The target was holo-[acyl-carrier-protein] synthase from Gammaproteobacteria.

Target sequence: MKSSFEGFFVFGRHMILGIGSDMVEVARIAALQQKHPTFAQRILCEQEYAQWQSRKACVAFLAKRWAAKEAVFKALGTGLRDGMRFQQVCIENDALGKPEVCLHGAAAQRAAQMGIRVIHLSLSDERNFALAFAVAEGDLTGTV

Starting minibinder sequence: DRVFRLLIDAASRYVRRRARANGVPATVRSRLIRDPDGDVVRIEVDVRTPEQRFRLVIDIDPDLDDDSRVEPLN

Here is the predicted structure of the unmutated complex.
């Protein structure tokens, strides 16, 4: 973690305050959902759960959300502790279909402490894997 | 190597999107770093803009999750 205000300014007025990535096999997520029928409910926010159901409970969708949320938690630098849960990270699309990361609860509080103003998310997939790359950008104001 | 290329593509997409949004040119160069056995242990994505150069680093743990960070380049 960078501790200096002379930190790393990129792309305008924001600094990169953290990055994270994750890869997951779609088959692993399929097995978890089969073994634990409530798995998707524990991972997905209400809006995401409705989207998942409207897509016939597509496992690839669920895998992409898992990878995205894992990447976001890595960008926050903490993982799943101190009351953090996957449902505190919600992936929504704006009017143009671009994924947006919305944080709630402990995840939002952690982001505020770090000075994070936005988390950018890039997703890639292929038949067997879902992967995500997350970048937390903002001002170095609350992380010291 | 196909999975690692997908991860490079995701990181590169972030850079290009942000560079475009800010109206600055950016070049991206990436590479896979391997151990003596030939296994990929790190992905480096070097980014150059008129104002600075920086590196996105993803460390690959063959048994566990990867670890990612940003390093300034001079």
């Amino acid at each position: 973690m960078k501790s200096s205000f002379e930190g790393f300014f990129v792309f305008g007025r924001h600094m990169i305050l953290g990055i994270g990535s994750d890869m997951v096999e779609v088959a692993r997520i399929a097995a978890l959902q089969q073994k634990h029928p409530t798995f998707a409910q524990r991972i997905l926010c209400e809006q995401e759960y409705a989207q998942w159901q409207s897509r016939k409970a597509c496992v690839a969708f669920l895998a992409k959300r898992w990878a995205a949320k894992e990447a976001v938690f890595k960008a926050l630098g903490t993982g799943l502790r101190d009351g953090m849960r996957f449902q505190q990270v919600c992936i929504e699309n704006d009017a143009l279909g671009k994924p947006e990361v919305c944080l709630h609860g402990a995840a939002a509080q952690r982001a505020a402490q770090m000075g994070i103003r936005v988390i950018h998310l890039s997703l890639s997939d292929e038949r067997n894997f879902a992967l995500a790359f997350a970048v937390a950008e903002g001002d170095l104001t609350g992380t010291v | 190597d196909r999975v690692f290329r997908l991860l490079i593509d995701a990181a590169s997409r972030y850079v290009r999107r942000r560079a475009r949004a800010n109206g600055v040119p950016a070049t991206v160069r990436s590479r896979l770093i391997r151990d003596p056995d030939g296994d990929v242990v790190r992905i480096e994505v070097d980014v150059r803009t008129p104002e600075q150069r920086f590196r996105l680093v993803i460390d690959i743990d063959p048994d566990l999750d990867d670890d990612s960070r940003v390093e300034p380049l001079n």

Binding was judged from predicted interfaces, so structures and outcomes alike were computed, not measured.

The first trial made P72N in the binder's fourth strand, where the proline had no consistent contact with the target. Following this substitution, predicted binding was enhanced, and the variant became the running best. N72 lay against target F8, and binder D66 was no longer close to the like charge of target D22. Either change could have helped, as could relieving a strand of its proline.

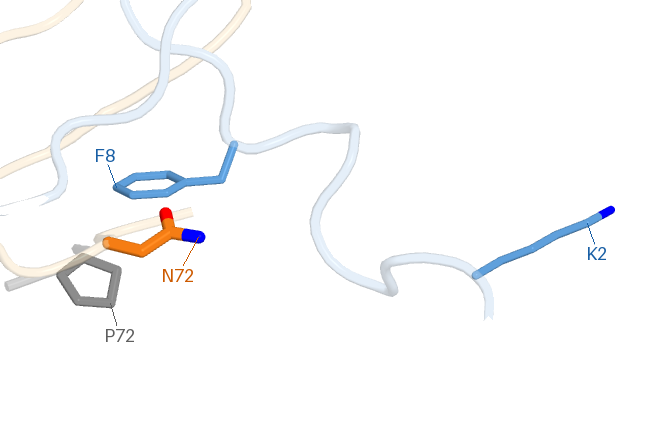
P72N beside target K2 and F8, with the old side chain gray, the new one orange and target residues blue. In every panel, a dashed line is a polar contact in that particular model; only those that persist from model to model count as bonds in the text.

Trial 2 combined L7M in the first helix with V41S in the second strand. L7 had touched target M23 and L131, while V41 had no regular partner. All told, the variant was predicted to bind more strongly, and both substitutions were kept. M7 retained the leucine's contacts and added target S21, A132 and F133, whereas S41 stayed uninvolved. The longer, more flexible methionine seemed the likelier cause, though it was never tested alone.

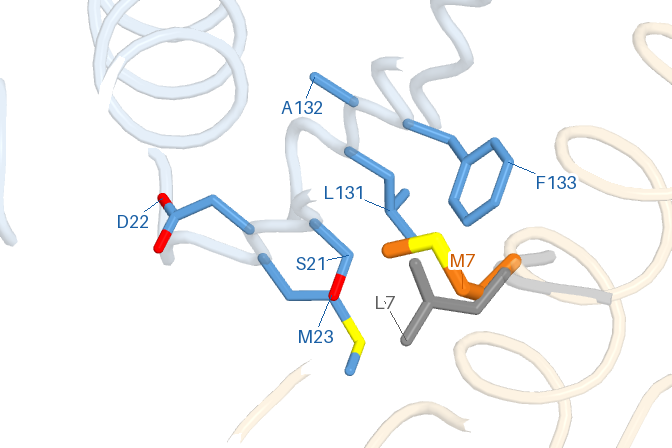
L7M among target S21, D22, M23, L131, A132 and F133.

Trial 3 made Y14R in the same helix. The tyrosine had rested on target F11, H120, F133, V135 and E137, hydrogen bonding to the last. Applied to the running best, Y14R was predicted to be severely detrimental, and it was dropped. The binder could not be placed reliably. Presumably a flexible, charged chain was a poor replacement for a ring on this largely nonpolar patch.

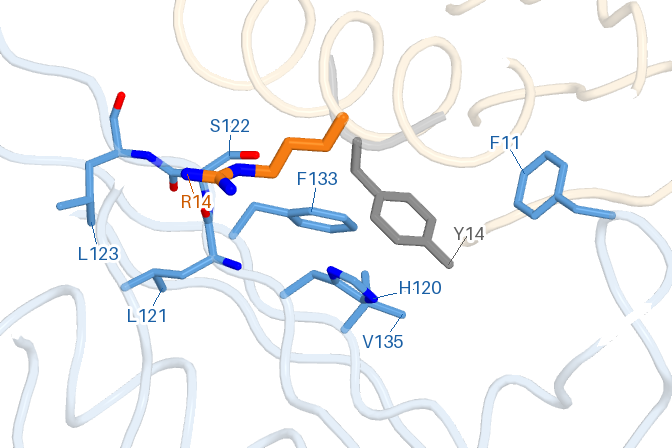
Y14R laid onto the earlier design's pose, with target F11, H120, L121, S122, L123, F133 and V135.

Trial 4 paired Y14T, at that same patch, with R42A, at a second-strand position that had made no lasting contact. Once both were in the sequence, predicted affinity was far lower, and neither was retained. No dependable arrangement emerged. I suspected that threonine was too short to cover the tyrosine's footprint, but could not exclude an effect of R42A.

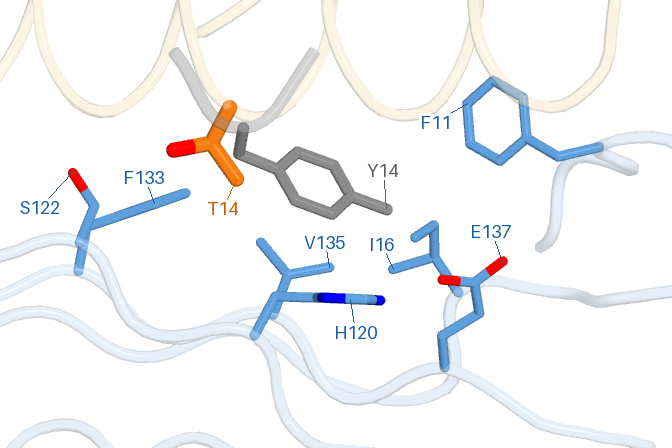
Y14T with target F11, I16, H120, S122, F133, V135 and E137.

In trial 5, Y14E put an acid in place of the ring that had bonded to target E137. Following Y14E, modelled binding was greatly reduced, and the tyrosine stayed. The binder's placement was again uncertain, but a carboxylate here would probably be partly buried and repelled by target E137.

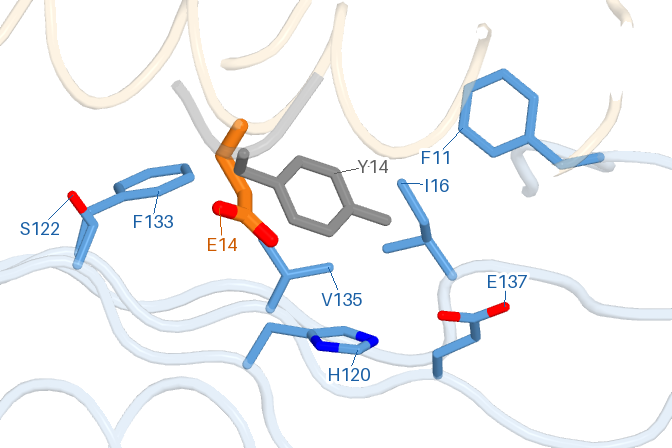
Y14E with target F11, I16, H120, S122, F133, V135 and E137.

Trial 6 made R18N and N22E farther along the helix. Both original residues had touched target F11, and R18 had also formed a hydrogen bond to target H120 and a salt bridge to E137. The variant was expected to bind far more weakly and was discarded. Both new residues still met target F11, but those polar links were gone and the binder shifted. Removing a positive charge while adding a negative one near target E137 plausibly compounded the damage.

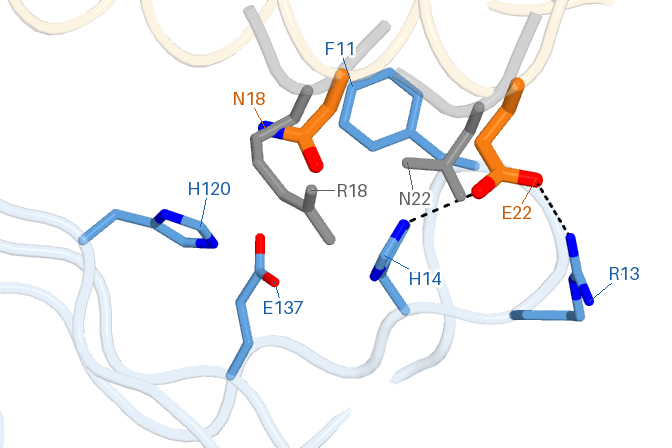
R18N and N22E near target F11, R13, H14, H120 and E137.

Trial 7 made Y14F and R18F, replacing both of the binder's polar partners for target E137. Applied together, they were predicted to be highly detrimental, and the running best stood. In a shifted complex, binder F14 still covered target H120, F133 and V135, and F18 met target F11, I16, H120 and E137. Aromatic packing apparently could not make up for the missing hydrogen bonds and salt bridge, although the two losses could not be weighed separately.

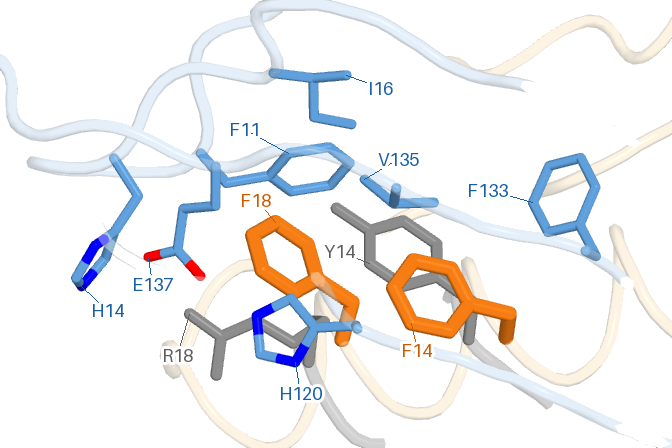
Y14F and R18F with target F11, H14, I16, H120, F133, V135 and E137.

Trial 8 made N72K, where the asparagine had leaned on target F8. With lysine in the sequence, computed affinity was essentially unchanged, so N72 remained. K72 touched the same ring, and binder D66 gained a backbone hydrogen bond to target K74. The contact at this position evidently did not require asparagine's amide.

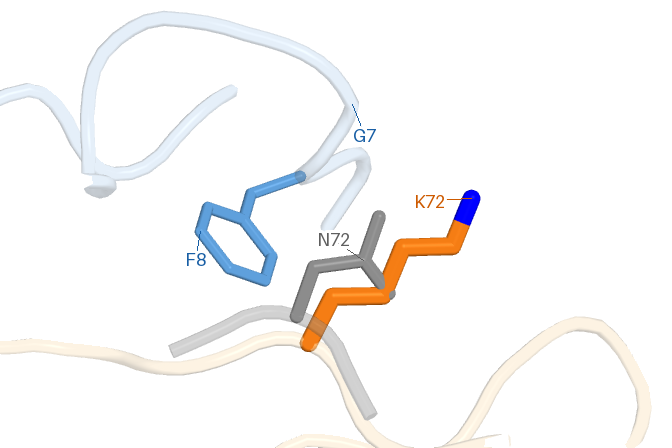
N72K beside target G7 and F8.

Trial 9 joined R17L in the helix to V24N in the following loop. R17 had hydrogen bonded to target S122 and the backbone of L121, while V24 had grazed target F11. Following these substitutions, predicted binding fell steeply, and both were rejected. Neither new residue held a contact, the binder moved, and its V15 and A19 left target F11. Leucine's inability to replace the arginine's bonds offered one explanation, and added polarity beside that ring another.

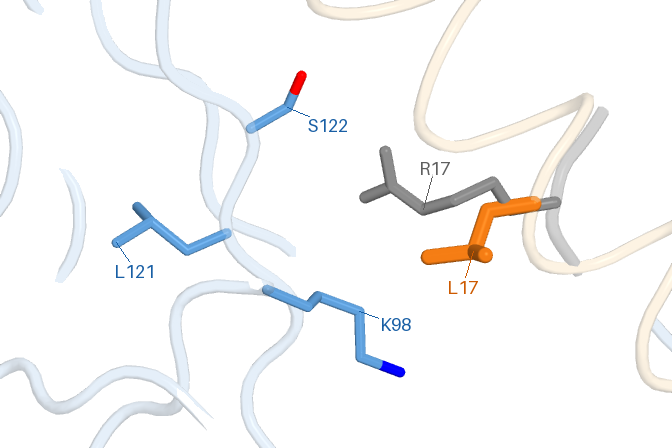
R17L with target K98, L121 and S122.

Trial 10 made V3P near the start of the helix and R69H in the fourth strand. V3 had contacted target M23, F129 and L131, and R69 had just brushed target I19. Overall, the variant bound more strongly in the prediction and became the running best. P3 kept only target F129, and H69 remained marginal, so the contacts did not explain the gain. Proline is often comfortable in a helix's first turn, but either substitution could have been responsible.

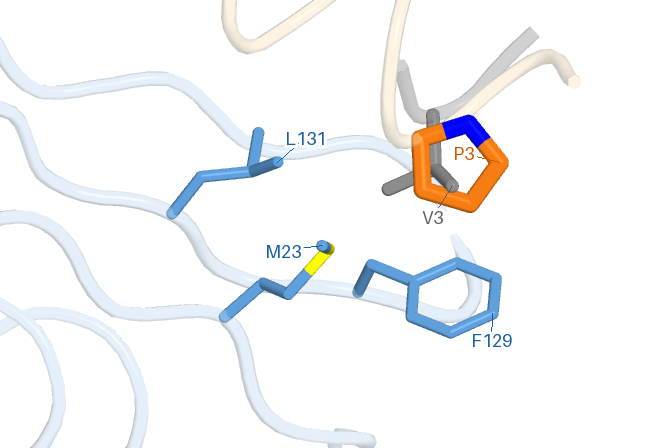
V3P with target M23, F129 and L131.

Trial 11 combined R13N in the helix with F54L in the third strand. Binder R13 had hydrogen bonded to the backbone of target L123, and F54 had sat against target F8, V10 and F11. The pair was predicted to be very harmful to binding and was set aside. Neither replacement engaged the target, and binder V70 lost target F8 and I16. Both side chains may simply have been too short.

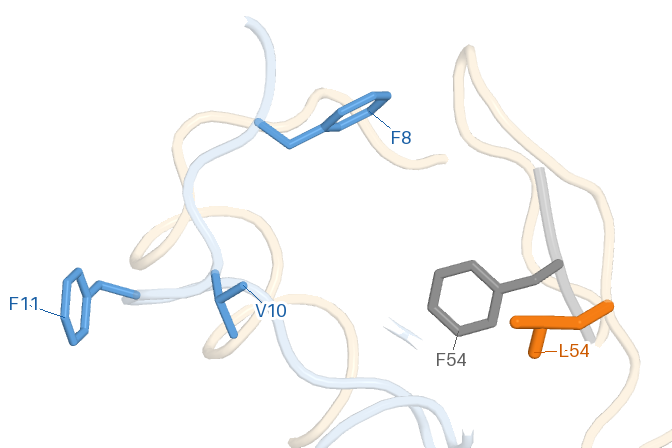
F54L with target F8, V10 and F11.

Trial 12 made L6I, where the helical leucine had lain against target E126 and L131. Once isoleucine was in place, expected affinity was lower, and L6 was retained. I6 touched the same two residues, leaving no obvious explanation in the contacts. Branching close to the backbone may have suited the helix less well.

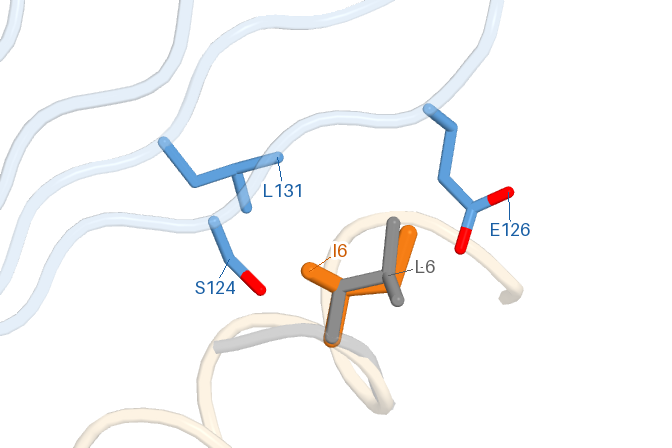
L6I with target S124, E126 and L131.

Trial 13 made R18F together with the reversion H69R. R18 had touched target F11, hydrogen bonded to H14 and H120, and paired with E137, while H69 had skimmed target I19. Following the two substitutions, computed binding was much reduced, and neither went forward. The binder shifted, with F18 against target F11, H14 and E137 and R69 unengaged. As in the earlier replacements of R18, losing its polar network seemed the likeliest cause, though that was never isolated.

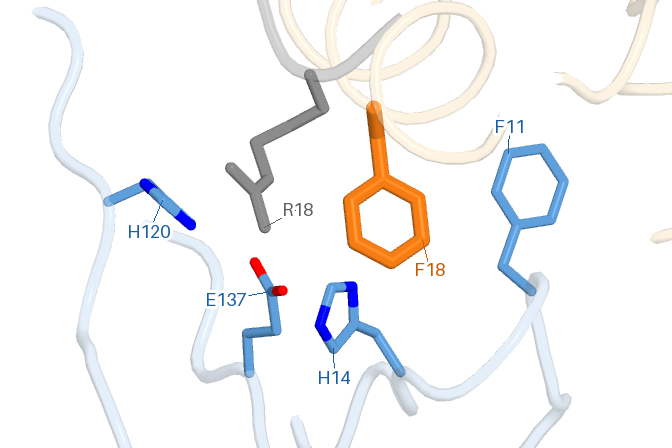
R18F with target F11, H14, H120 and E137.

Trial 14 made Y14Q, with the tyrosine by then covering target H120, F133 and V135 and still bonded to E137. All told, the variant was predicted to bind far more weakly and was dropped. Q14 reached target F133 and V135 and hydrogen bonded to S122, but lost H120 and E137 as the binder moved. The new bond apparently could not compensate for the ring and its hydroxyl.

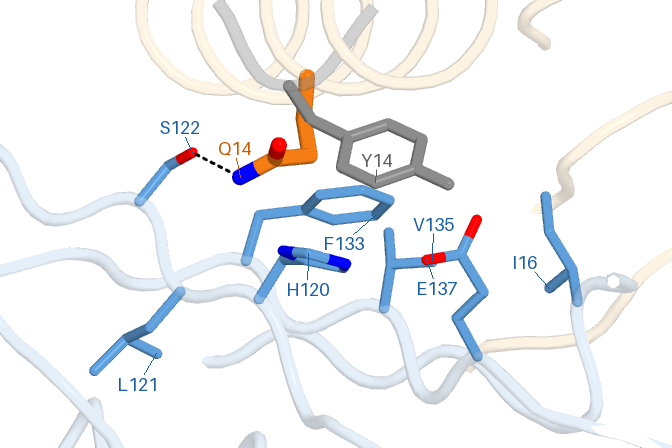
Y14Q with target I16, H120, L121, S122, F133, V135 and E137.

Trial 15 made V15L at a helix position that had scarcely reached target F11. Applied to this binder, it was predicted to be roughly neutral, so valine stayed. L15 met that ring more fully, as did binder V24 and V47, but R18 lost its hydrogen bond to target H120. The gains and the loss may have cancelled.

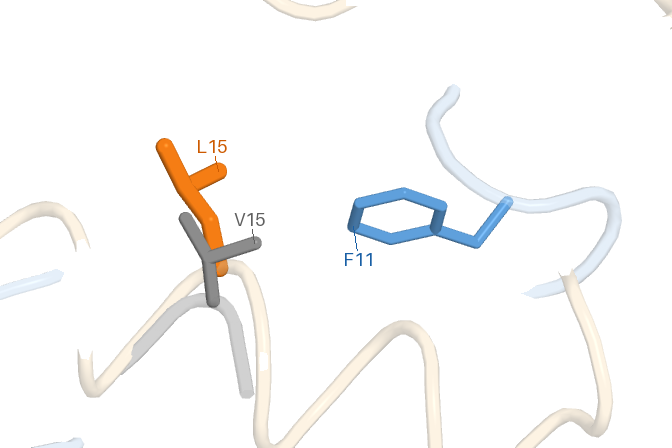
V15L beside target F11.

In trial 16, F54E replaced the third-strand ring that had nestled among target F8, V10 and F11. Once glutamate was there, modelled affinity was far lower, and F54 was kept. E54 found no stable partner, and the binder repositioned, its V70 leaving target F8 and I16 for L32. A charge was probably ill suited to this greasy patch, which the smaller leucine had also failed to engage.

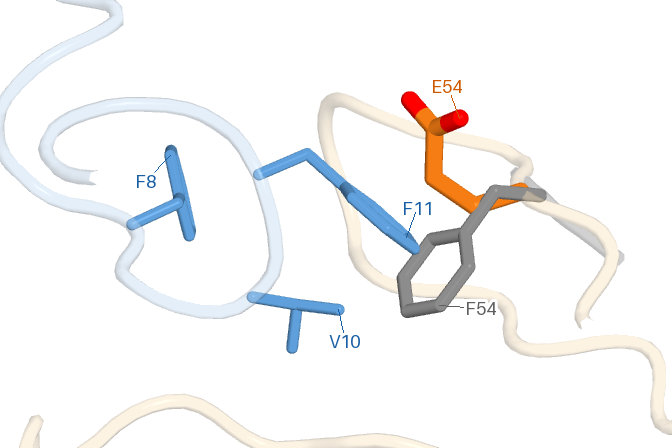
F54E with target F8, V10 and F11.

Trial 17 made Y14S, removing the ring from target H120, F133, V135 and E137 while keeping a hydroxyl. Following Y14S, predicted binding was sharply reduced, and the running best was unchanged. There was no trustworthy complex to inspect, but serine presumably could neither fill the space nor carry its hydroxyl out to target E137.

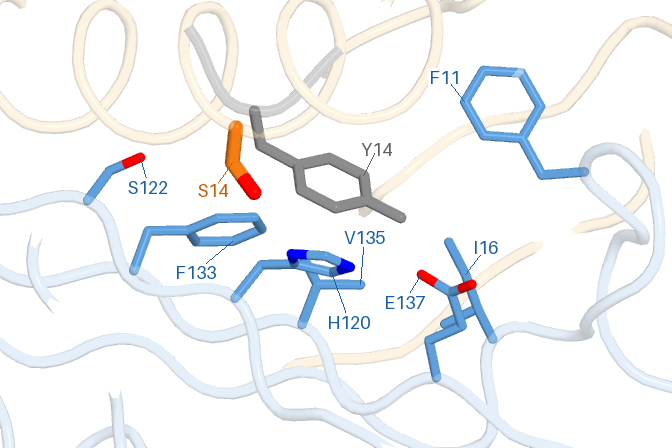
Y14S with target F11, I16, H120, S122, F133, V135 and E137.

Trial 18 made V15D, where the valine had only a glancing contact with target F11. The variant was computed to bind much more weakly and was discarded. Its position on the target could not be established. Since leucine had been tolerated, I inferred that this site needed a nonpolar residue, whether to sit beside target F11 or to support the binder's own fold.

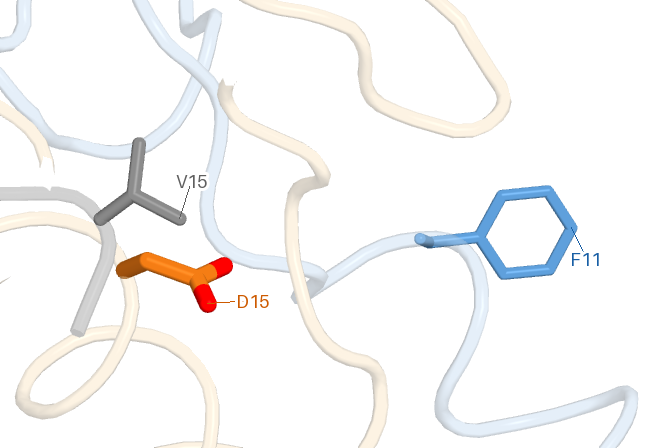
V15D beside target F11.

Trial 19 made D66L in the fourth strand, where the aspartate was only lightly touching target K2 and K74. Applied to the running best, D66L was predicted to be beneficial, and it was adopted. L66 settled against target S21 and D22 and made a backbone hydrogen bond to K74, while binder R13 gained a hydrogen bond to target S124. Leucine probably helped by adding packing and removing a negative charge near target D22.

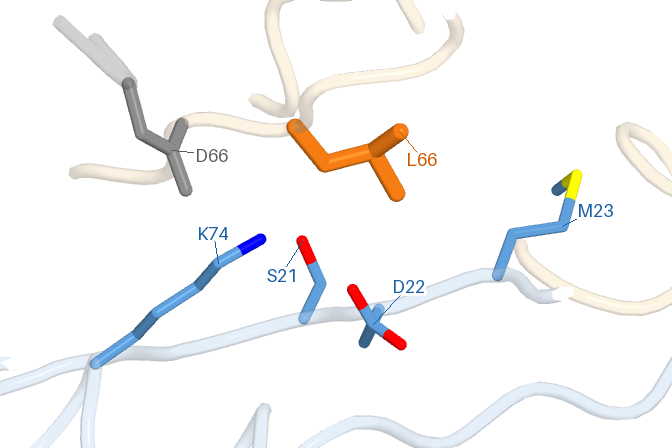
D66L, with the old binder laid onto the new pose, beside target S21, D22, M23 and K74.

That variant was the best overall. It carried V3P, L7M, V41S, D66L, R69H and P72N, and was predicted to bind far better than the starting design, through a confidently modelled interface.

Final sequence: DRPFRLMIDAASRYVRRRARANGVPATVRSRLIRDPDGDVSRIEVDVRTPEQRFRLVIDIDPDLDLDSHVENLN

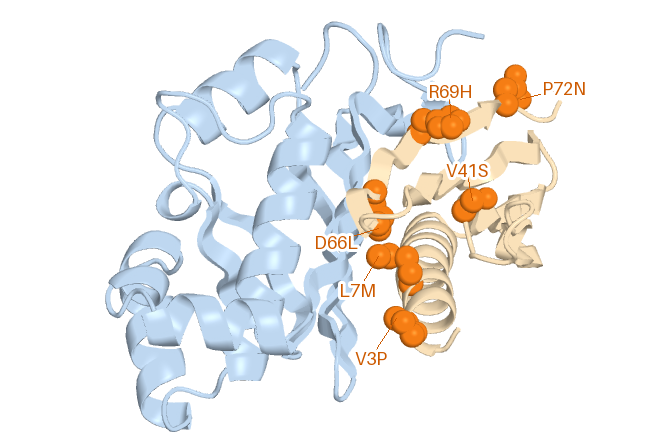
The whole final complex, with the target pale blue, the binder pale orange and side chains that differ from the start as orange spheres.

Taken together, the predictions favored a binder that laid its first helix across the target's strands, combining nonpolar packing with specific polar links. They favored tyrosine at binder position 14, covering target H120, F133 and V135 and bonding to E137. Arginines at binder positions 13, 17 and 18 also appeared important, with R18 reaching target H14, H120 and E137, though that evidence came only from paired substitutions. Near target L131, leucine was preferred to isoleucine at binder position 6, and methionine probably to leucine at 7.

On the binder's strands, the predictions favored phenylalanine at 54 against target F8 and V10, leucine at 66 against target S21 and D22, and asparagine or lysine over proline at 72. Back on the helix, position 15 accepted either valine or leucine. The changes to avoid were replacing Y14, trading those helical arginines for uncharged residues, and putting an acid at binder position 14, 15 or 54, close to the target's aromatic rings.